Changing a nanobody against a Nocardia DUF222 protein

The target is a DUF222 domain-containing protein from Nocardia mangyaensis, possibly a single domain of it: MLRSAPEQHAATVAGQLRLGSGFATAERPDIIERLSSLDNALAAFLSDAVELELSMKDRDRPGQATTLQCWLTGWPRLVSTSSHQALTASLVEVRDDLRRQLDDVKSRNAPQRNRQTL

The starting nanobody, numbered sequentially along its chain, is: QVQLQESGGGLVQAGDSLRLSCTTSGSISSILNVGWFRQAPGEEREFGASISREGLINYADSVKGRFTISRDNAKNTVYLQMNSLKAEDTAVYYCAAIGKGASRRSQRYDYWGQGTQVTVSS

Folding the sequences together gives this model.
């Protein structure tokens, strides 16, 4: 008998990202594409264990701030913030900062060739 | 739905080692994270260590280097190996779990065992 597919899938930006304040729904595909290099860092986590939220305060005004938050079950929330005024630059900065934080989380858990599978 | 049972506590001497076990039962497929906490008399409950379903491990600074959390999936058991025990490690040790029904934004452990006493004498 074939095993049924697991209910659990690797986390991806497309599957985990919620857009908060500061972004229109129509922007979601472009934002996912710009953040998509995070998929490599997210692949070690299961989709039901990860939530992402991207928000921006004061968009196109002084004090504009972009925030990317990541919740990993059982781990303190990861937060990346950018004060760049250009949208693309702010997305790149929070993306790269979160990737670095995710890599740090994974390295603390004894990276191995034979990873645990659930 | 999820039941947790601690075992392995007892009276030991300073410098000894002890292994605690947390056996999970019930709706075990819904468990996302198992943690160990401890509570000394008159103190608040303190996080010690946790292991996620994916195998991610987190230690409190107070136990890092002396305690090791591990898991045996075949036995549905999470272990806490405690080495170089000190009198200040004396506490009731609790196993706790985060299930699928919990908010991803919350670090709340919704399922708790009854606790096992560890007493370290000088």
């Amino acid at each position: 008998m074939l095993r049924s597919a697991p209910e659990q899938h690797a986390a991806t930006v497309a599957g985990q990202l919620r857009l908060g304040s500061g972004f229109a729904t129509a922007e979601r595909p472009d934002i996912i594409e710009r953040l998509s290099s995070l998929d490599n860092a997210l692949a070690a986590f299961l989709s039901d264990a990860v939530e992402l939220e991207l928000s921006m305060k004061d968009r196109d005004r002084p004090g504009q701030a972009t925030t990317l938050q990541c919740w990993l079950t059982g781990w303190p929330r990861l937060v990346s913030t950018s004060s760049h005024q250009a949208l693309t630059a702010s997305l790149v900065e929070v993306r790269d900062d979160l990737r670095r934080q995710l890599d740090d989380v994974k390295s603390r858990n004894a990276p191995q060739r034979n990873r645990q599978t659930l | 739905q999820v039941q947790l049972q601690e075992s392995g506590g007892g009276l030991v001497q300073a410098g000894d080692s002890l292994r605690l076990s947390c056996t999970t039962s019930g709706s075990i497929s819904s468990i996302l994270n198992v943690g160990w906490f401890r509570q000394a008399p008159g103190e608040e409950r303190e996080f010690g260590a946790s292991i996620s379903r994916e195998g991610l491990i987190n230690y409190a600074d107070s136990v890092k280097g002396r305690f090791t959390i591990s898991r045996d999936n075949a036995k549905n058991t999470v272990y806490l190996q405690m080495n170089s025990l000190k009198a200040e490690d004396t506490a009731v040790y609790y196993c706790a779990a985060i299930g699928k029904g919990a908010s991803r934004r919350s670090q709340r452990y919704d399922y708790w065992g009854q606790g096992t006493q560890v007493t370290v004498s000088s």

All structures and binding effects here are computed, and only experiments could confirm them.

Problem: The starting design has no reliable pose on the target, so its residues have no known partners. What does R104->E do in the binder's CDR3 loop?

Solution: The charge reversal is computed to be unfavorable. The variant has no dependable placement either, so contacts cannot explain the result. The starting design remains the running best.

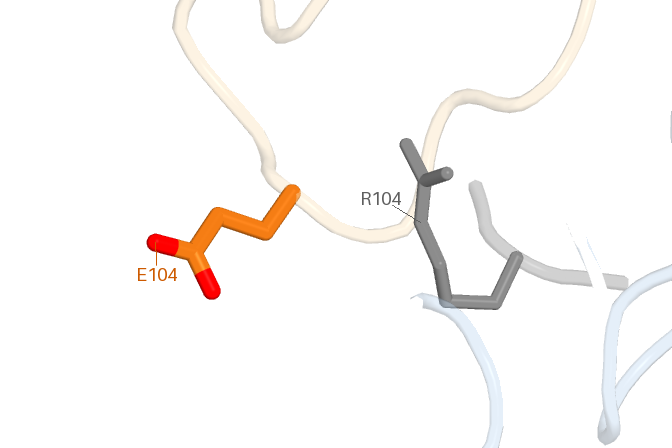
R104->E, with the old binder overlaid on the new pose and no target residue near enough to draw; close-ups show old side chains in gray, new ones in orange and target residues in blue. Here and below, any dashes link polar atoms that lie close in one sampled model; the description keeps to bonds found in a majority of the models.

Problem: The binder's S52, in CDR2, likewise has no established contacts. How does S52->Y fare?

Solution: Predicted affinity is lower. Trading a small polar side chain for an aromatic ring leaves the pose unresolved, with no structural explanation for the loss.

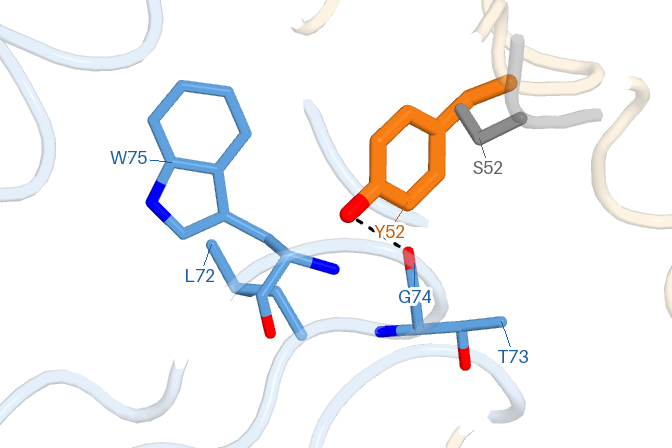
S52->Y with target residues L72, T73, G74 and W75.

Problem: The binder's Q107, in CDR3, has no known partner either. What comes of Q107->R?

Solution: It brings a large predicted gain and becomes the running best. The nanobody now has a credible pose, with R107 lying against the target's G74, W75 and P76. Arginine's long chain and flat, charged tip suit aromatic and proline surfaces, which may help anchor CDR3 on this loop.

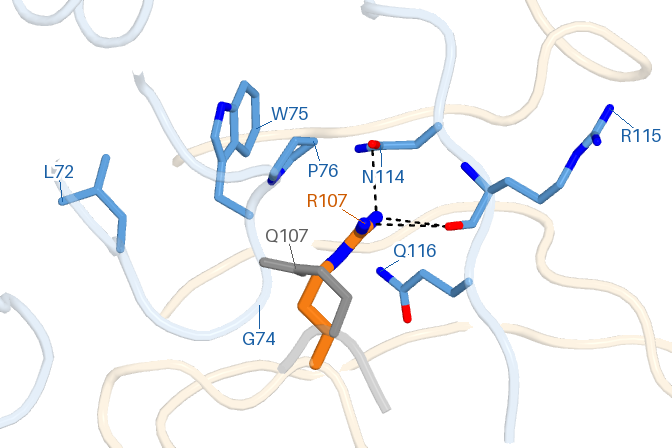
Q107->R with nearby target residues including G74, W75 and P76.

Problem: In this pose, the binder's L56 in CDR2 rests against the target's W75 and V105. What is the effect of L56->Y?

Solution: It is predicted to diminish binding sharply. The pose becomes uncertain again. Leucine's compact, branched shape probably fits this hydrophobic patch in a way that a long, rigid ring cannot.

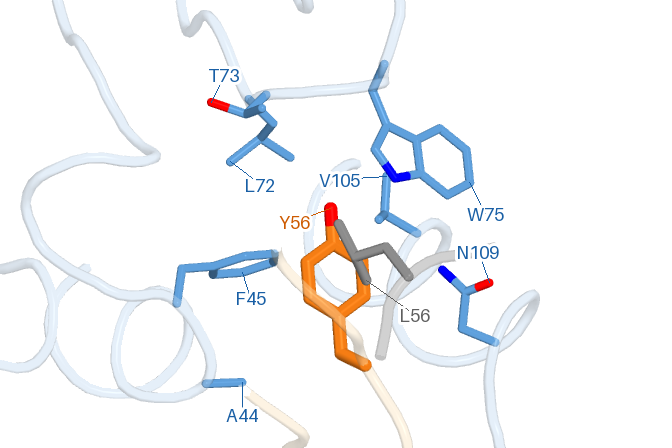
L56->Y with target residues including F45, W75, V105 and N109.

Problem: The binder's Y109, in CDR3, makes no consistent contact with the target. How does Y109->T compare with the running best?

Solution: It comes out far behind in the prediction, with no reliable pose. Target contacts do not explain this. The tyrosine may support the shape of CDR3 from within the nanobody.

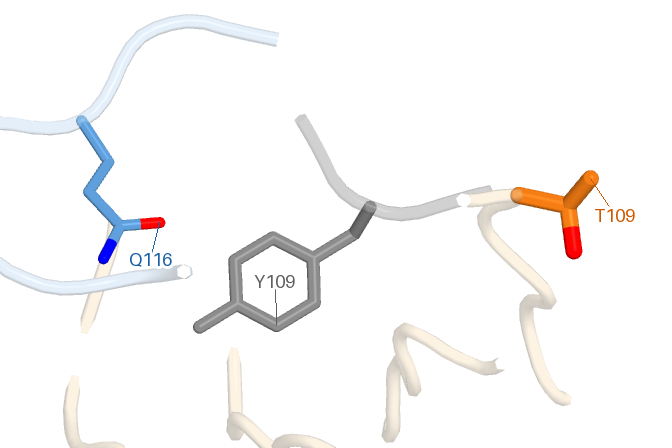
Y109->T, overlaid on the earlier design's pose, with target residue Q116.

Problem: The binder's I98, near the base of CDR3, touches the target's T73. What happens with I98->L?

Solution: The result is a large predicted loss, and the binder can no longer be placed with confidence. These side chains are isomers, but isoleucine branches closer to the backbone. That shape may matter for meeting T73 or for bracing the loop.

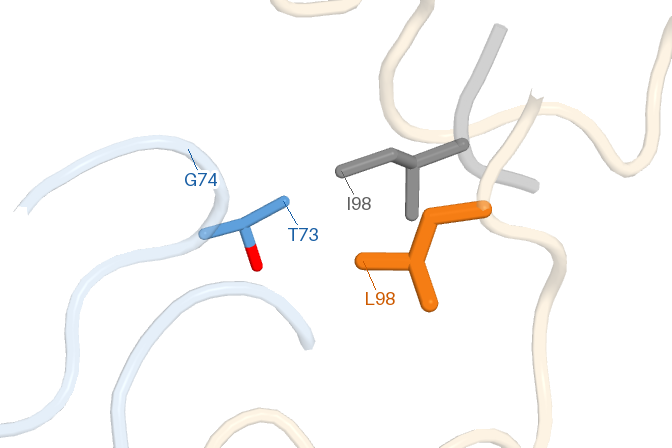
I98->L with target residues T73 and G74.

Problem: The binder's E54, in CDR2, sits against the target's F45 and hydrogen-bonds to the backbone of L46. What does E54->Q do?

Solution: It is computed to be strongly unfavorable, and the pose is no longer dependable. Glutamine keeps the length but drops the charge. A carboxylate generally accepts hydrogen bonds more strongly than an amide, which could matter beside the target's backbone.

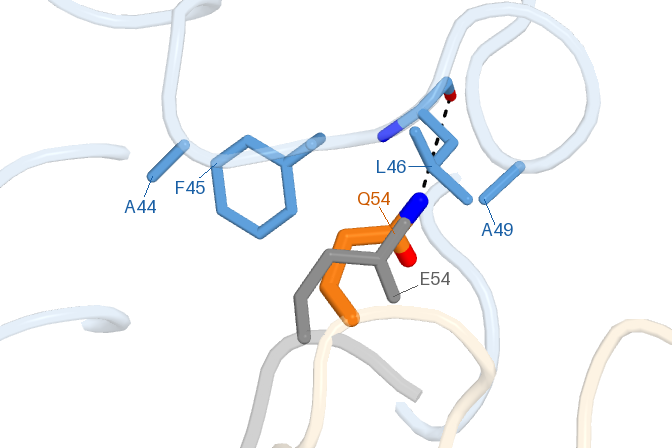
E54->Q with target residues A44, F45, L46 and A49.

Problem: The binder's S29, in CDR1, has no lasting contact with the target. What follows from S29->Y?

Solution: It is predicted to boost binding and joins R107 in the running best. Y29 lies along the target's R3, S4, A5 and P6. The pose also shifts, bringing the binder's T24 and V34 against the target's M1, and the binder's I28 against R3. The broad ring seems to give the target's N-terminal segment a surface to settle on.

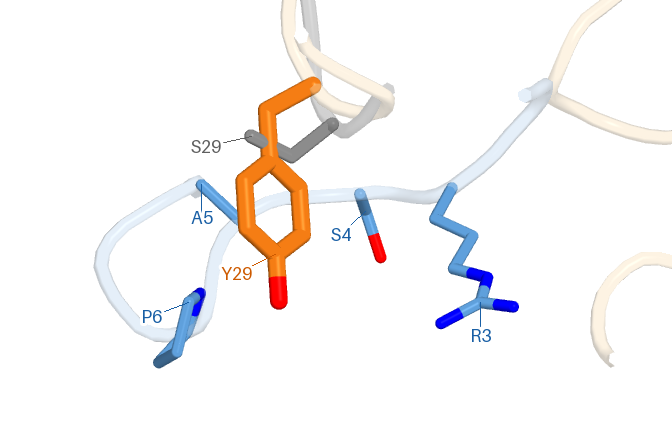
S29->Y with target residues R3, S4, A5 and P6.

Problem: The binder's V34, in CDR1, now touches the target's M1 and L2. How does V34->I fare?

Solution: Predicted affinity is essentially unchanged, and the running best keeps valine. I34 has the same partners. Elsewhere, the binder's I31 picks up the target's L2, while the binder's N73 stops packing against R3. The site appears to tolerate an extra carbon without profiting from it.

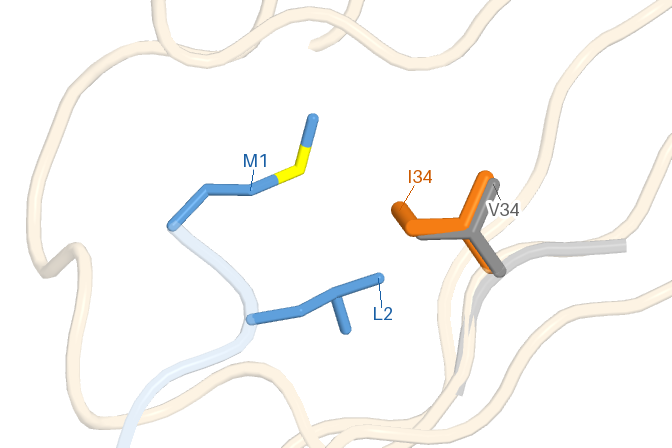
V34->I with target residues M1 and L2.

Problem: With Y29 present, the binder's E54 still meets the target's F45 and bonds to the L46 backbone. What does E54->Q do in this setting?

Solution: Predicted affinity is much lower. This time a pose survives, with Q54 touching L46 but lacking both the hydrogen bond and the F45 contact. The binder's T24 and V34 also lose the target's M1, and I28 loses R3. Both trials of this change suggest that the carboxylate helps hold the binder in position.

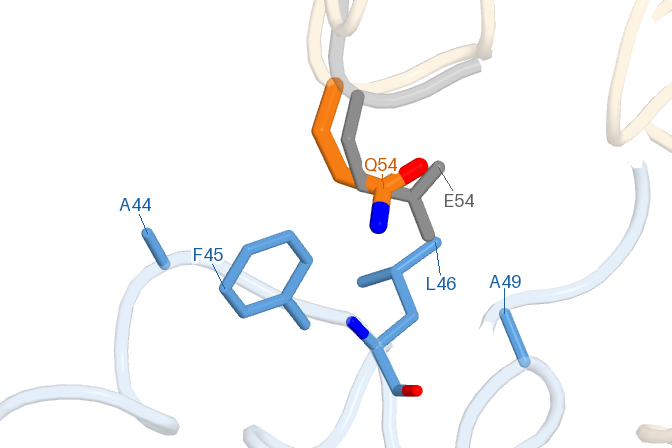
E54->Q in the Y29 design, with target residues A44, F45, L46 and A49.

Problem: The binder's Y29 runs alongside the target's R3 through P6. What is the outcome of Y29->R?

Solution: This is a large predicted loss, leaving no trustworthy pose. Arginine has reach, but it is flexible and would put positive charge near the target's R3. Size alone does not appear to satisfy this position.

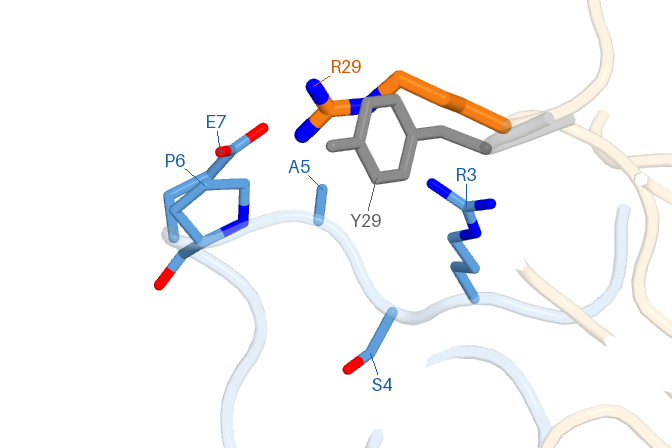
Y29->R, overlaid on the earlier design's pose, with target residues R3 through E7.

Problem: The binder's I57, in CDR2, hydrogen-bonds through its backbone to the target's N109. How does I57->T compare?

Solution: It comes out behind in the prediction. T57 keeps the backbone bond and adds a side-chain bond to N109. The binder's I31 gains the target's L2, while V34 loses M1. An added hydrogen bond need not pay off, perhaps because polar groups must shed water to form it.

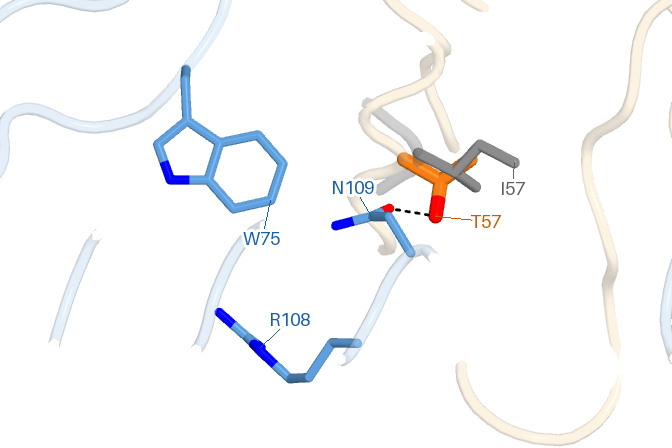
I57->T with target residues W75, R108 and N109.

Problem: Starting again from the binder's I57 and its backbone bond to the target's N109, what does I57->Y do?

Solution: It is computed to be highly unfavorable. Y57 leans on N109, but the backbone bond disappears, and the binder's I28 loses the target's R3. The ring may displace the backbone. Taken with threonine, this suggests a preference for a branched, nonpolar side chain.

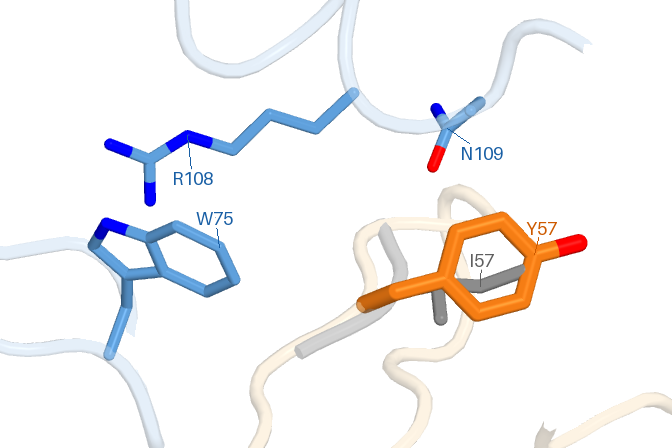
I57->Y with target residues W75, R108 and N109.

Problem: The binder's L56 now nestles among the target's F45, W75, V105 and N109, and its backbone hydrogen-bonds to N109. What comes of L56->P?

Solution: It is predicted to diminish binding greatly, and no convincing pose remains. Proline has less reach into the patch, restricts the backbone and lacks an amide hydrogen. Any of these could upset the fit.

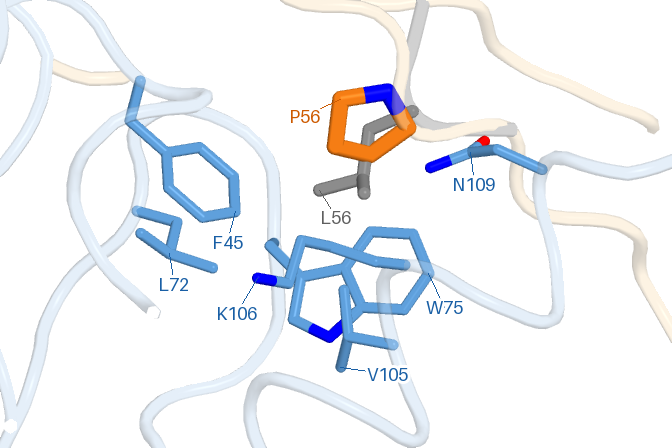
L56->P, overlaid on the earlier design's pose, with target residues including F45, W75, V105 and N109.

Problem: The binder's I51, in CDR2, only grazes the target's L2. What is the effect of I51->F?

Solution: The change is computed to be favorable and is carried into the running best alongside Y29 and R107. F51 makes a real contact with L2. The larger hydrophobic side chain probably fills space that isoleucine leaves open around the target's leucine.

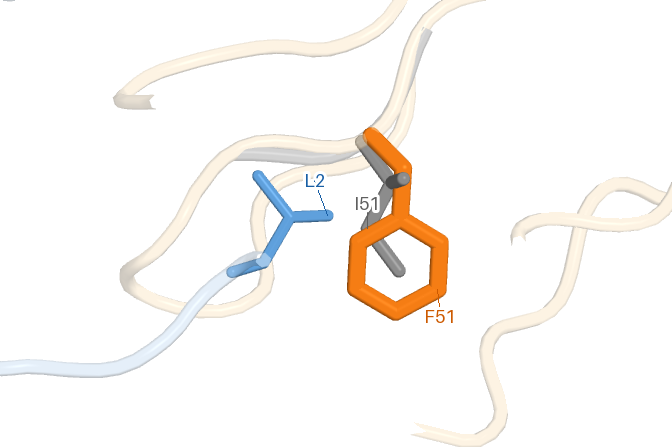
I51->F with target residue L2.

Problem: With F51 in place, the binder's Y29 still covers the target's R3 through P6. How does Y29->F fare?

Solution: It falls far behind in the prediction. F29 keeps R3, S4 and A5 but loses P6, and the binder's I28 loses R3. Only a hydroxyl has been removed. No hydrogen bond to the target is seen for that group, so it may contribute by extending the ring's reach or setting its position.

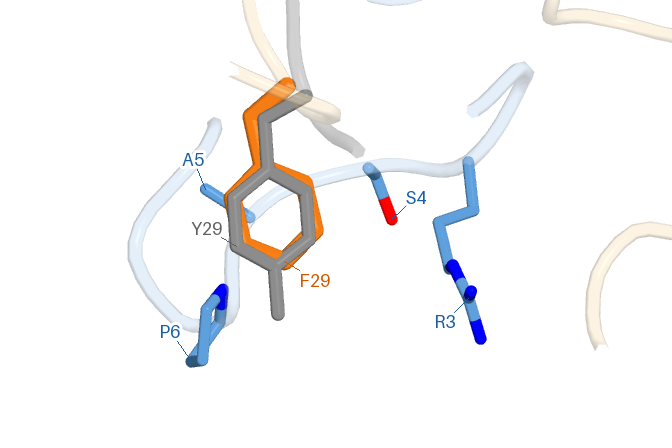
Y29->F with target residues R3, S4, A5 and P6.

Problem: What about Y29->S, which puts the binder's original residue back beside the target's R3 through P6?

Solution: Predicted affinity is far lower, and the pose becomes unreliable. Serine offers a hydroxyl without a ring, and phenylalanine a ring without a hydroxyl. The position seems to need both, and F51 does not make up for the missing tyrosine.

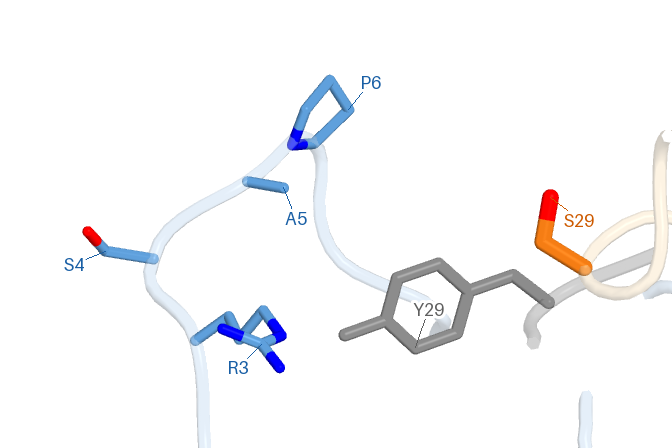
Y29->S with target residues R3, S4, A5 and P6.

Problem: The binder's R105, in CDR3, forms salt bridges with the target's E51 and E53 and rests against E51 and W71, though it also lies near the positively charged R18. What does R105->P do?

Solution: It gives a large predicted loss, with no secure placement. Proline would remove any repulsion from R18, but it also gives up the salt bridges and constrains the loop. Those costs probably dominate, although this trial cannot separate them.

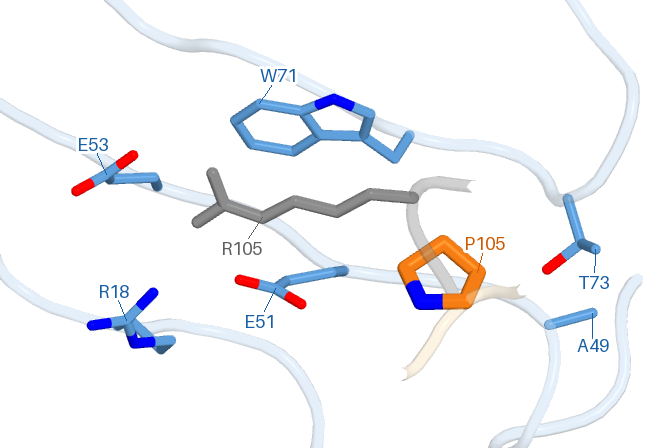
R105->P, overlaid on the earlier design's pose, with target residues including R18, E51, E53 and W71.

Problem: The binder's L56 sits against the target's F45, W75 and V105. What happens with L56->G?

Solution: It is computed to be very unfavorable, and the pose is again uncertain. Glycine would leave the patch unfilled and loosen the backbone. With tyrosine and proline also behind, the likely requirement is a hydrophobic side chain of about leucine's size and shape.

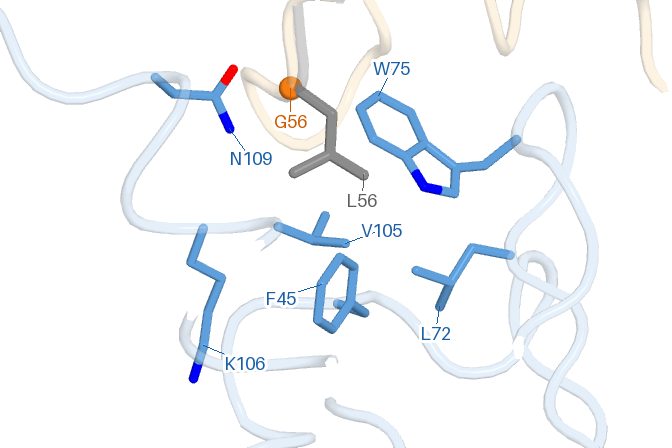
L56->G, overlaid on the earlier design's pose, with target residues including F45, W75 and V105.

The best design overall carries Q107->R, S29->Y and I51->F. It comes out far ahead of the start in the prediction and has a confidently modelled interface. Its sequence is: QVQLQESGGGLVQAGDSLRLSCTTSGSIYSILNVGWFRQAPGEEREFGASFSREGLINYADSVKGRFTISRDNAKNTVYLQMNSLKAEDTAVYYCAAIGKGASRRSRRYDYWGQGTQVTVSS

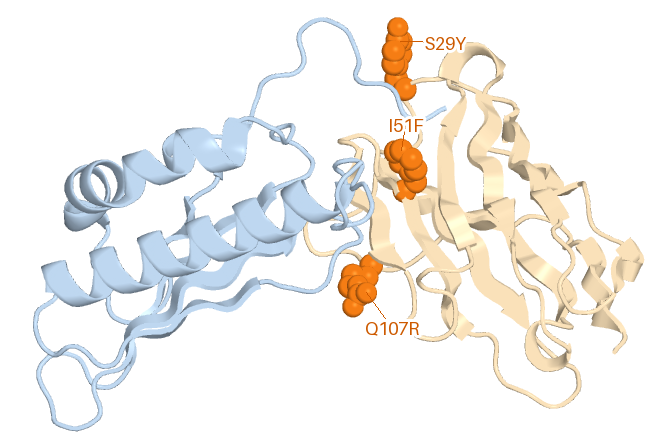
The final complex, with the target in pale blue, the binder in pale orange and the side chains that differ from the start as orange spheres.

The predictions favor a binder that cradles the target's N-terminal segment. That means tyrosine at binder position 29 along R3 through P6, phenylalanine at 51 against L2, and valine or isoleucine at 34 against M1 and L2. In CDR2, they favor glutamate at 54 for the target's L46 backbone, leucine at 56 for the patch of F45, W75 and V105, and isoleucine at 57 beside N109.

In CDR3, they favor arginine at 107 against the target's G74 through P76, arginine at 105 for E51 and E53, and isoleucine at 98 against T73. The binder's R104 is also worth keeping: in the final model it lies along the target's D48 through E51 and hydrogen-bonds to the backbone of S47 and V50.

The predictions argue against neutralizing binder position 54, making 104 acidic, putting tyrosine at 52, 56 or 57, and placing proline at 56 or 105 or glycine at 56. They also favor keeping the binder's Y109 despite its lack of steady target contact. Even mild changes such as I98->L and Y29->F carry large predicted losses, so this target appears to reward the exact shape of a side chain as well as its chemical class.